# Side-chain replacements in a nanobody directed at a YafQ family toxin

The starting design is a 124-residue nanobody modelled against a YafQ family toxin, part of a type II toxin-antitoxin system from the Patescibacteria group. Residues are numbered sequentially along each chain, not by an antibody scheme.

Target: MKTVKWRKSFKKDYNKLDNNKKRAWAAALRLLYYDPKNKKLRRHKLKGKYKGLESIDITPDLRALFFENNNKFVFYYLKNHNQLYS

Starting design: QVQLQESGGGLVQAGGSLKLSCTASGLSFLIFDVGWFRQIARKKREFVASIELDNGNTNYLDSVKGRFIISRDDAKNTLYLQMNSLKPEDTAVYYCAAEADDDGSRGEEDYDYWGQGTQVTVSS

Co-folded model of the target and the binder:
């Protein structure tokens, strides 16, 4: 099974979430881990300064940005649309 | 496809200087912890220097501290290692590397991407 790691930046973003978003995060992580091709994740590779990371949906406006290899997931950021594109 | 490519190696006399470069394609150095390792003969790759993503802190192997300076140019997606006061024991193949997590290890096993290496040879 792959290990799940959080960078310090992700811990900071996570701690700012309300409880509903924290529960949504847990559900999205479960999908990523057990059903990684699930279309609800809207999983895709990022470009520009985030090149090397992928994105998954947590809520309609909130995304998690992460790195994956064969052994691990490493979560970097939780960002909304304005934070990603502004 | 992620590729890291080193350049700037060569032959230099003891006391001399070299500047190594590493360019990346397929990833942004802005979002990884980045560093330099070196390999002498058939030993494991030895940590030389790194830059931490979150705070910009630089780290150095004790034997190179004060002589080597790691830096990067974000606009060129390029990592550098300025090597001054070179000694014969600095002779090695030098590798650039990038890692995603921030758990603080200096081992080669913690890095996710590697260059192909550039030879540095320091003559007496």
């Amino acid at each position: 099974m792959k290990t799940v790691k959080w960078r310090k930046s992700f811990k900071k973003d996570y701690n700012k979430l309300d409880n509903n978003k924290k529960r949504a995060w847990a559900a999205a992580l479960r999908l990523l881990y057990y059903d990684p091709k699930n279309k609800k994740l809207r999983r895709h590779k990022l470009k520009g300064k985030y090149k090397g990371l992928e994105s998954i949906d947590i809520t309609p406006d909130l995304r998690a940005l992460f790195f994956e290899n064969n052994n691990k997931f490493v979560f970097y950021y939780l960002k909304n649309h304005n934070q990603l594109y502004s | 496809q992620v590729q890291l490519q080193e350049s700037g190696g060569g032959l230099v006399q003891a006391g001399g200087s070299l500047k190594l470069s590493c360019t990346a394609s397929g990833l942004s150095f802005l979002i990884f912890d980045v560093g330099w390792f070196r390999q002498i003969a058939r030993k494991k790759r030895e940590f030389v220097a790194s830059i931490e993503l979150d705070n910009g802190n630089t780290n150095y192997l004790d034997s190179v501290k004060g002589r080597f300076i790691i830096s990067r140019d974000d606009a060129k997606n390029t990592l550098y290692l300025q090597m001054n006061s070179l000694k014969p024991e600095d002779t090695a193949v030098y590798y650039c590397a990038a890692e995603a997590d921030d758990d603080g290890s200096r081992g080669e096993e913690d890095y996710d991407y590697w260059g192909q290496g550039t030879q540095v040879t320091v003559s007496s």

The binder's CDR1 lies along the target's K49 to L53 stretch and reaches its strand residues F67 and Y76. CDR2 meets the target's R7 and Y76. CDR3 rests on the target's F67, V74 and Y76 and presents aspartates to its K5 and K72. All structures and binding effects described here come from computation, not experiment. Each trial modifies the best design so far, called the incumbent, and is compared with it.

Trial 1. Two CDR1 replacements are made, S28->Y and I31->M. S28 contacts the target's K49 and hydrogen-bonds to the backbone at K49 and K51, while I31 lies against the target's Y50 and L53 and makes a backbone hydrogen bond to Y76. The pair is predicted to be helpful and becomes the incumbent. Y28 gives up the hydrogen bonds and rests on the target's K51, and M31 adds packing against Y76. Added nonpolar contact may explain the gain, but this trial cannot apportion it.

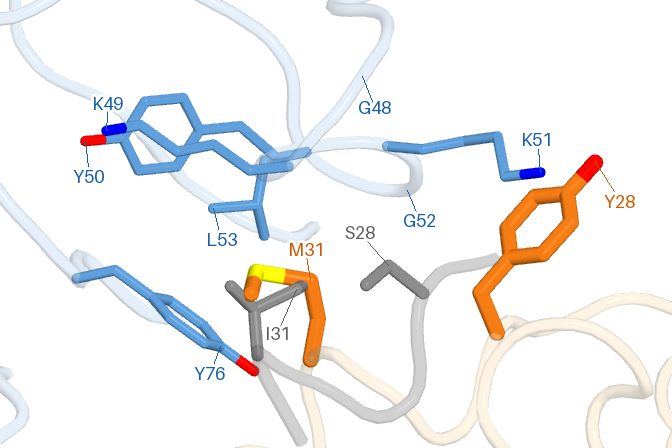
S28->Y and I31->M beside target residues G48 to L53 and Y76, with old side chains gray, new ones orange and the target blue. Each close-up shows one of several predicted models, with close polar atoms joined by dashes; the text counts only contacts that most of the models share.

Trial 2. M31->I is combined with Y113->R in CDR3. M31 touches the target's Y50, L53 and Y76, and Y113 lies on its F67 and hydrogen-bonds to N69. The variant scores far below the incumbent. I31 still fits against the target, but R113 finds no stable partner, and the binder's A100 loses its hydrogen bond to Y76. Removing the ring from F67 is a plausible cause.

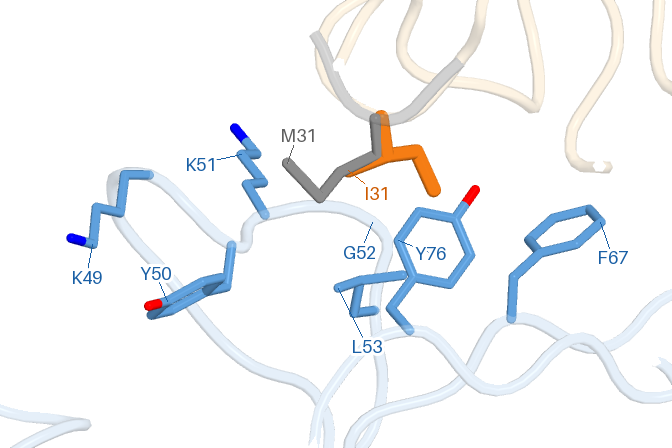
M31->I with target residues K49 to L53, F67 and Y76.

Trial 3. M31->I is now made alone, at the same contact with the target's Y50, L53 and Y76. It is predicted to be advantageous and is carried forward. I31 touches the target's G52 in place of Y50 and retains the other contacts, so a compact, branched side chain may fit better than flexible methionine. Since this restores the starting residue, the gain in trial 1 traces to S28->Y, and the loss in trial 2 points to Y113->R.

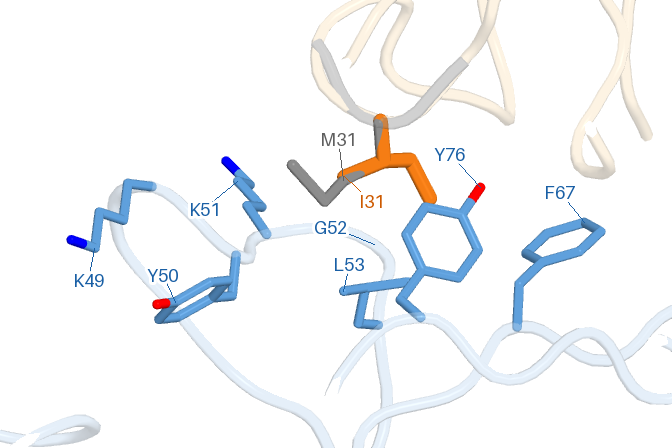
M31->I alone, near target residues G52, L53, F67 and Y76.

Trial 4. The replacements Y28->E and I31->Y alter the CDR1 residues that cover the target's K51 and its G52, L53 and Y76, respectively. Together they are predicted to be severely damaging. E28 only grazes the target, forming no salt bridge with K51. Y31 gains a hydrogen bond to the K51 backbone, but the binder's L53 and A100 both lose contacts with Y76. The larger ring may displace neighbouring loops, although the loss of Y28 could matter as much.

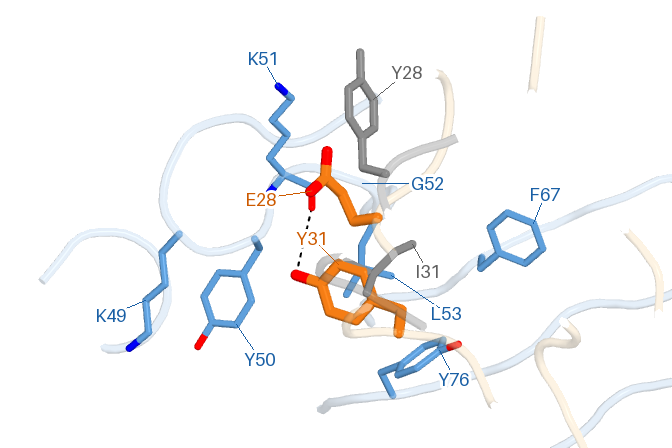
Y28->E and I31->Y with target residues K49 to L53, F67 and Y76.

Trial 5. Y28->W changes the ring lying on the target's K51, and L30->D changes a CDR1 residue that only brushes K49 and K51. This design scores below the incumbent. W28 still rests on K51 and D30 remains peripheral, so the contacts offer little explanation.

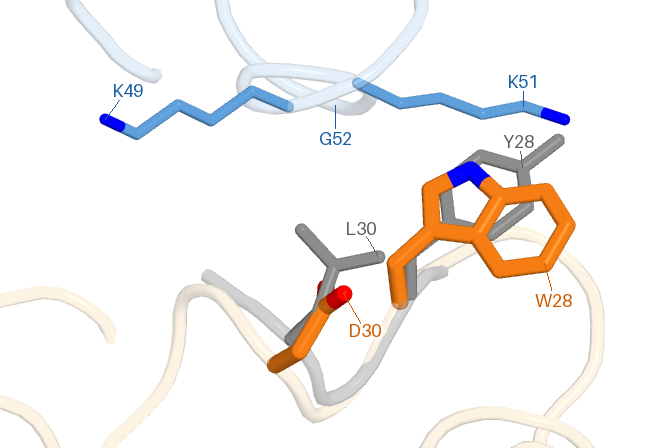
Y28->W and L30->D beside target residues K49, K51 and G52.

Trial 6. I31->W is paired with Y113->D. The isoleucine sits against the target's G52, L53 and Y76, and the tyrosine engages its F67 and N69. The predicted effect is very harmful. W31 reaches further, adding the target's Y50, Y77 and K51 backbone, whereas D113 makes no lasting contact. As in trial 2, losing the tyrosine is a likely cost, and the wider reach of tryptophan does not rescue the design.

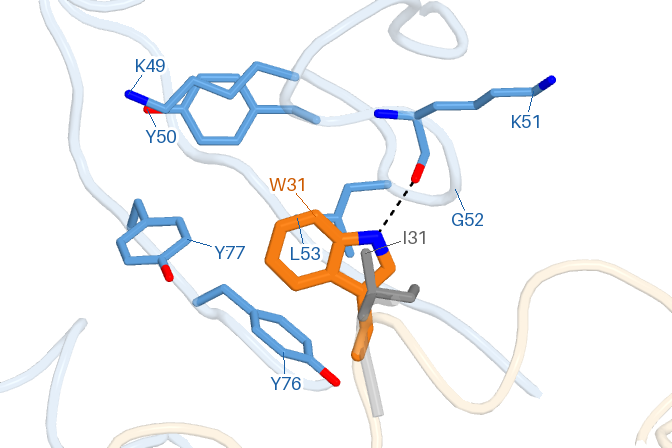
I31->W among target residues K49 to L53, Y76 and Y77.

Trial 7. The single replacement L53->A shortens the binder's CDR2 leucine, which lies against the target's R7 and Y76. It is predicted to be highly damaging. Alanine hardly reaches R7 and leaves Y76, and CDR1 shifts, with the binder's I31 no longer packing on Y76. The leucine probably fills a space between the arginine's aliphatic stem and the tyrosine ring, helping to seat both loops.

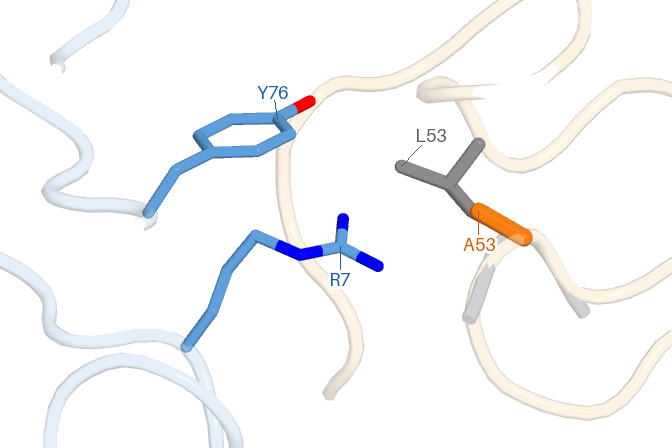
The binder's L53->A with target residues R7 and Y76.

Trial 8. D33->G in CDR1 and D103->S in CDR3 replace aspartates that form salt bridges with the target's R7 and K5, respectively. The result scores far below the incumbent. The variant cannot be placed reliably on the target, so its contacts are unknown. Lost charge pairing is a reasonable explanation, and glycine may also loosen CDR1.

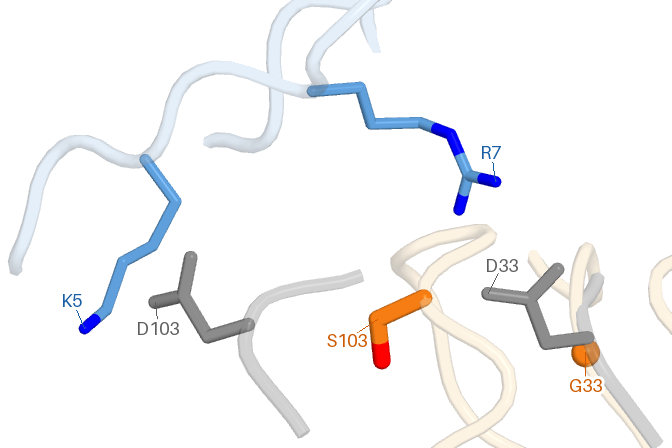
D33->G and D103->S with target residues K5 and R7, the variant laid onto the earlier design's pose.

Trial 9. D54->L in CDR2 accompanies D103->Y. D54 pairs with the target's R7, and D103 with its K5. The combination is predicted to be strongly harmful, and no dependable binding geometry emerges. Neither new side chain can balance a positive charge, which may be the problem, but their effects are not separated.

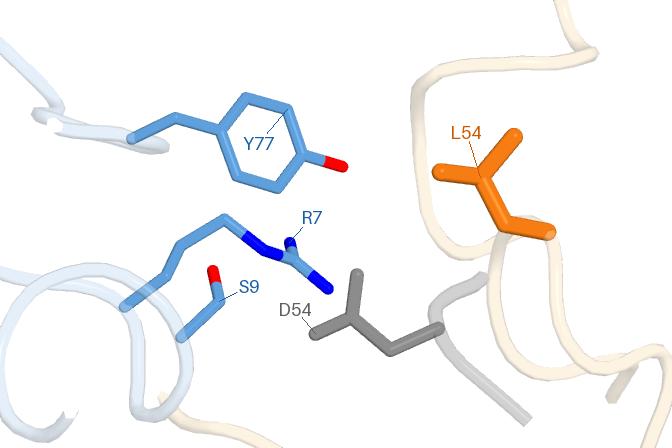
D54->L with target residues R7, S9 and Y77, the variant laid onto the earlier design's pose.

Trial 10. L53->F puts an aromatic ring where the binder's leucine meets the target's R7 and Y76. The variant scores well below the incumbent, by a large margin. F53 keeps both partners and adds the target's Y77, so missing contacts do not explain the result. Taken with trial 7, it suggests that this site needs a particular size and shape.

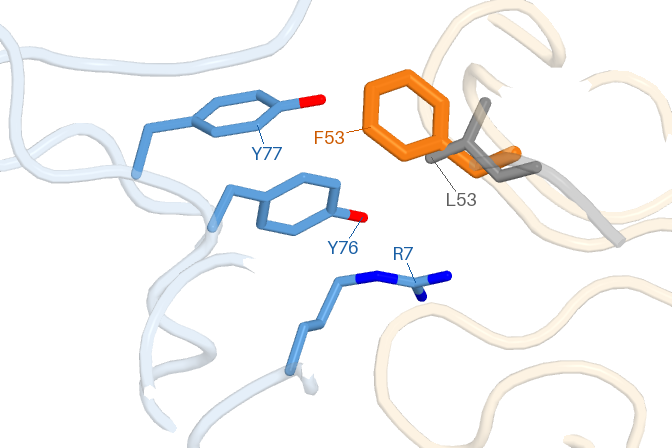
The binder's L53->F with target residues R7, Y76 and Y77.

Trial 11. F32->I in CDR1 is made with E99->A in CDR3. F32 lies against the target's F67, while E99 has only marginal contact with its R7. A very damaging effect is predicted, and the binder's placement becomes uncertain. Loss of the contact between two aromatic rings is a likely contributor, though the two replacements are not tested apart.

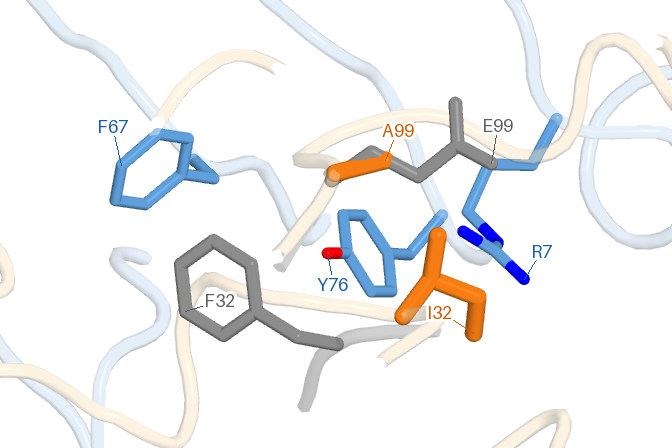
F32->I and E99->A with target residues R7, F67 and Y76, the variant laid onto the earlier design's pose.

Trial 12. Two conservative CDR2 replacements, L53->I and D54->N, affect the packing against the target's R7 and Y76 and a salt bridge to R7. They are predicted to be very harmful. Both new residues only skim R7, and the Y76 contact and salt bridge disappear. Isoleucine branches closer to the backbone and asparagine lacks the charge, and either difference could be responsible.

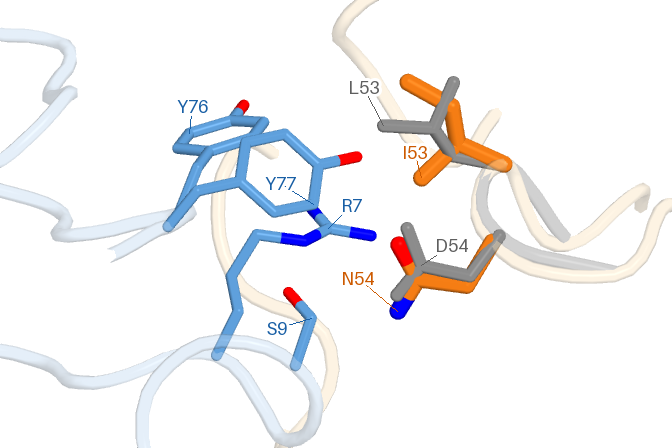
The binder's L53->I and D54->N with target residues R7, S9, Y76 and Y77.

Trial 13. Y28->T replaces the ring on the target's K51, and G104->Y adds one at a CDR3 position with no persistent target contact. The incumbent scores above this variant. T28 makes only glancing contact with the target's K51 and G52, and Y104 finds no partner. Reduced cover of K51 may account for the decline, although replacing glycine could also constrain CDR3.

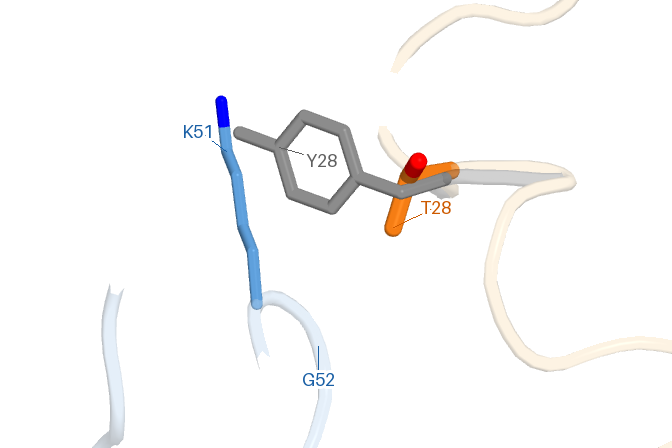
Y28->T beside target residues K51 and G52.

Trial 14. D54->Y is combined with A100->D in CDR3. D54 pairs with the target's R7, while A100 sits against its F67 and V74 and makes backbone hydrogen bonds to R7 and Y76. The design scores far below the incumbent and has no trustworthy modelled position. It removes a salt bridge and introduces a charge at a close nonpolar contact, and either might disrupt the interface.

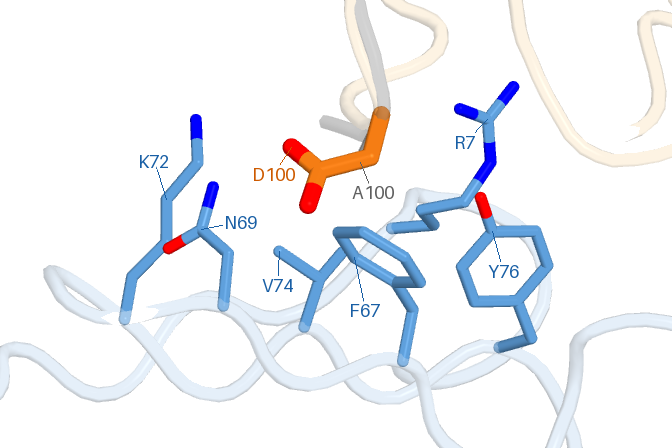
A100->D with target residues R7, F67, V74 and Y76, the variant laid onto the earlier design's pose.

Trial 15. L30->S and E99->K change two peripheral binder residues, the first brushing the target's K49 and K51 and the second its R7. The pair is predicted to be advantageous and forms the new incumbent. S30 barely reaches K51, and K99 has no regular target contact. The binder's Y28 gains contact with G52, while its D102 loses a salt bridge to R7. These contacts do not clearly explain the gain, which may be indirect and cannot be assigned to either replacement.

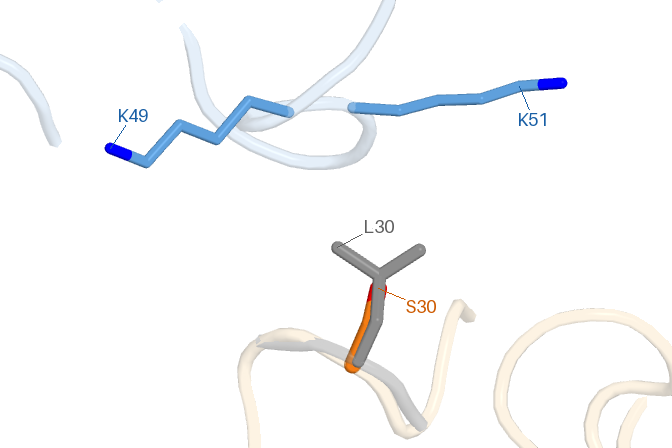
L30->S beside target residues K49 and K51.

Trial 16. D103->N and D112->E alter CDR3 aspartates that pair with the target's K5 and K72, respectively. The combination is predicted to be tolerated, scoring about level with the incumbent, which is retained. N103 lets go of K5, while the longer E112 keeps the salt bridge and also packs against K72. The K5 pairing may be dispensable, or the effects may offset each other. If it is dispensable, the losses in trials 8 and 9 more likely arise at binder positions 33 and 54.

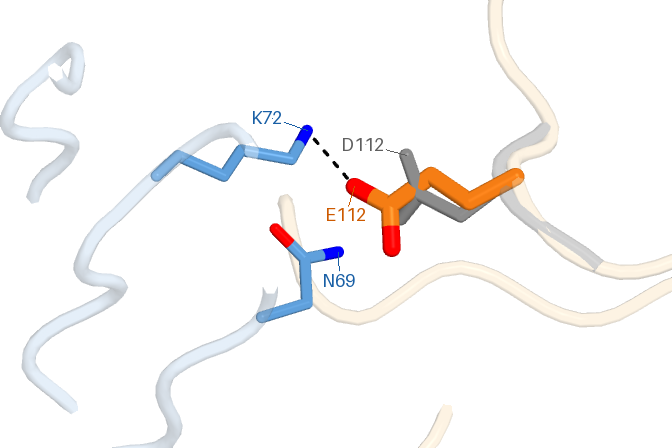
D112->E with target residues N69 and K72.

Trial 17. Y28->T is made with E108->A. Y28 now covers the target's K51 and G52, while E108 in CDR3 has no consistent partner on the target. The variant is predicted to be harmful. T28 contacts the target's K49 and hydrogen-bonds to the backbone at G48 and K51, much as the original serine did nearby, and A108 stays out of contact. The binder's I31 and L53 both lose their packing against Y76, suggesting that Y28 helps position the loops, though E108->A may contribute.

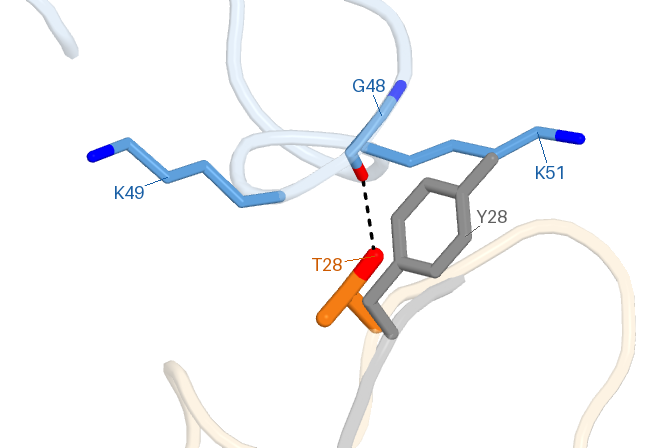
Y28->T with target residues G48, K49 and K51, the old binder laid onto the new pose.

The best design overall is that of trial 15, which differs from the start by S28->Y, L30->S and E99->K. It scores far above the starting design, and its interface is predicted with confidence.

Final design: QVQLQESGGGLVQAGGSLKLSCTASGLYFSIFDVGWFRQIARKKREFVASIELDNGNTNYLDSVKGRFIISRDDAKNTLYLQMNSLKPEDTAVYYCAAKADDDGSRGEEDYDYWGQGTQVTVSS

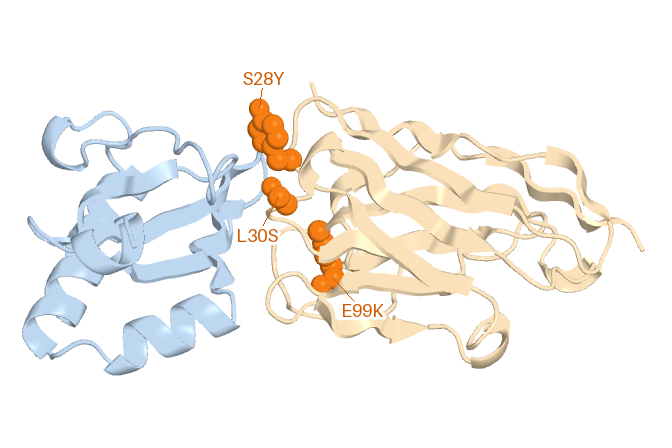
The whole final complex, with the target pale blue, the binder pale orange and side chains that differ from the start as orange spheres.

The predictions favor a binder that covers the target's nonpolar patch at L53, F67, V74 and Y76 with closely fitting side chains. That means isoleucine at binder position 31, leucine at 53 and, on evidence from paired replacements, aromatic residues at 32 and 113 and a small nonpolar residue at 100. Tyrosine at 28 is preferred for the target's K51 and G52. Aspartates at 33 and 54 appear important for engaging the target's R7, and acidic residues at 101 and 112 meet its K72, while the pairing of 103 with K5 looks less critical. Serine at 30 and lysine at 99 are favored as a pair. The predictions argue against shrinking or enlarging the binder's L53, putting charged residues at 100 or 113, and removing the aspartates around R7. They also give no support to large rings at 31 or 53, even where these touch more of the target.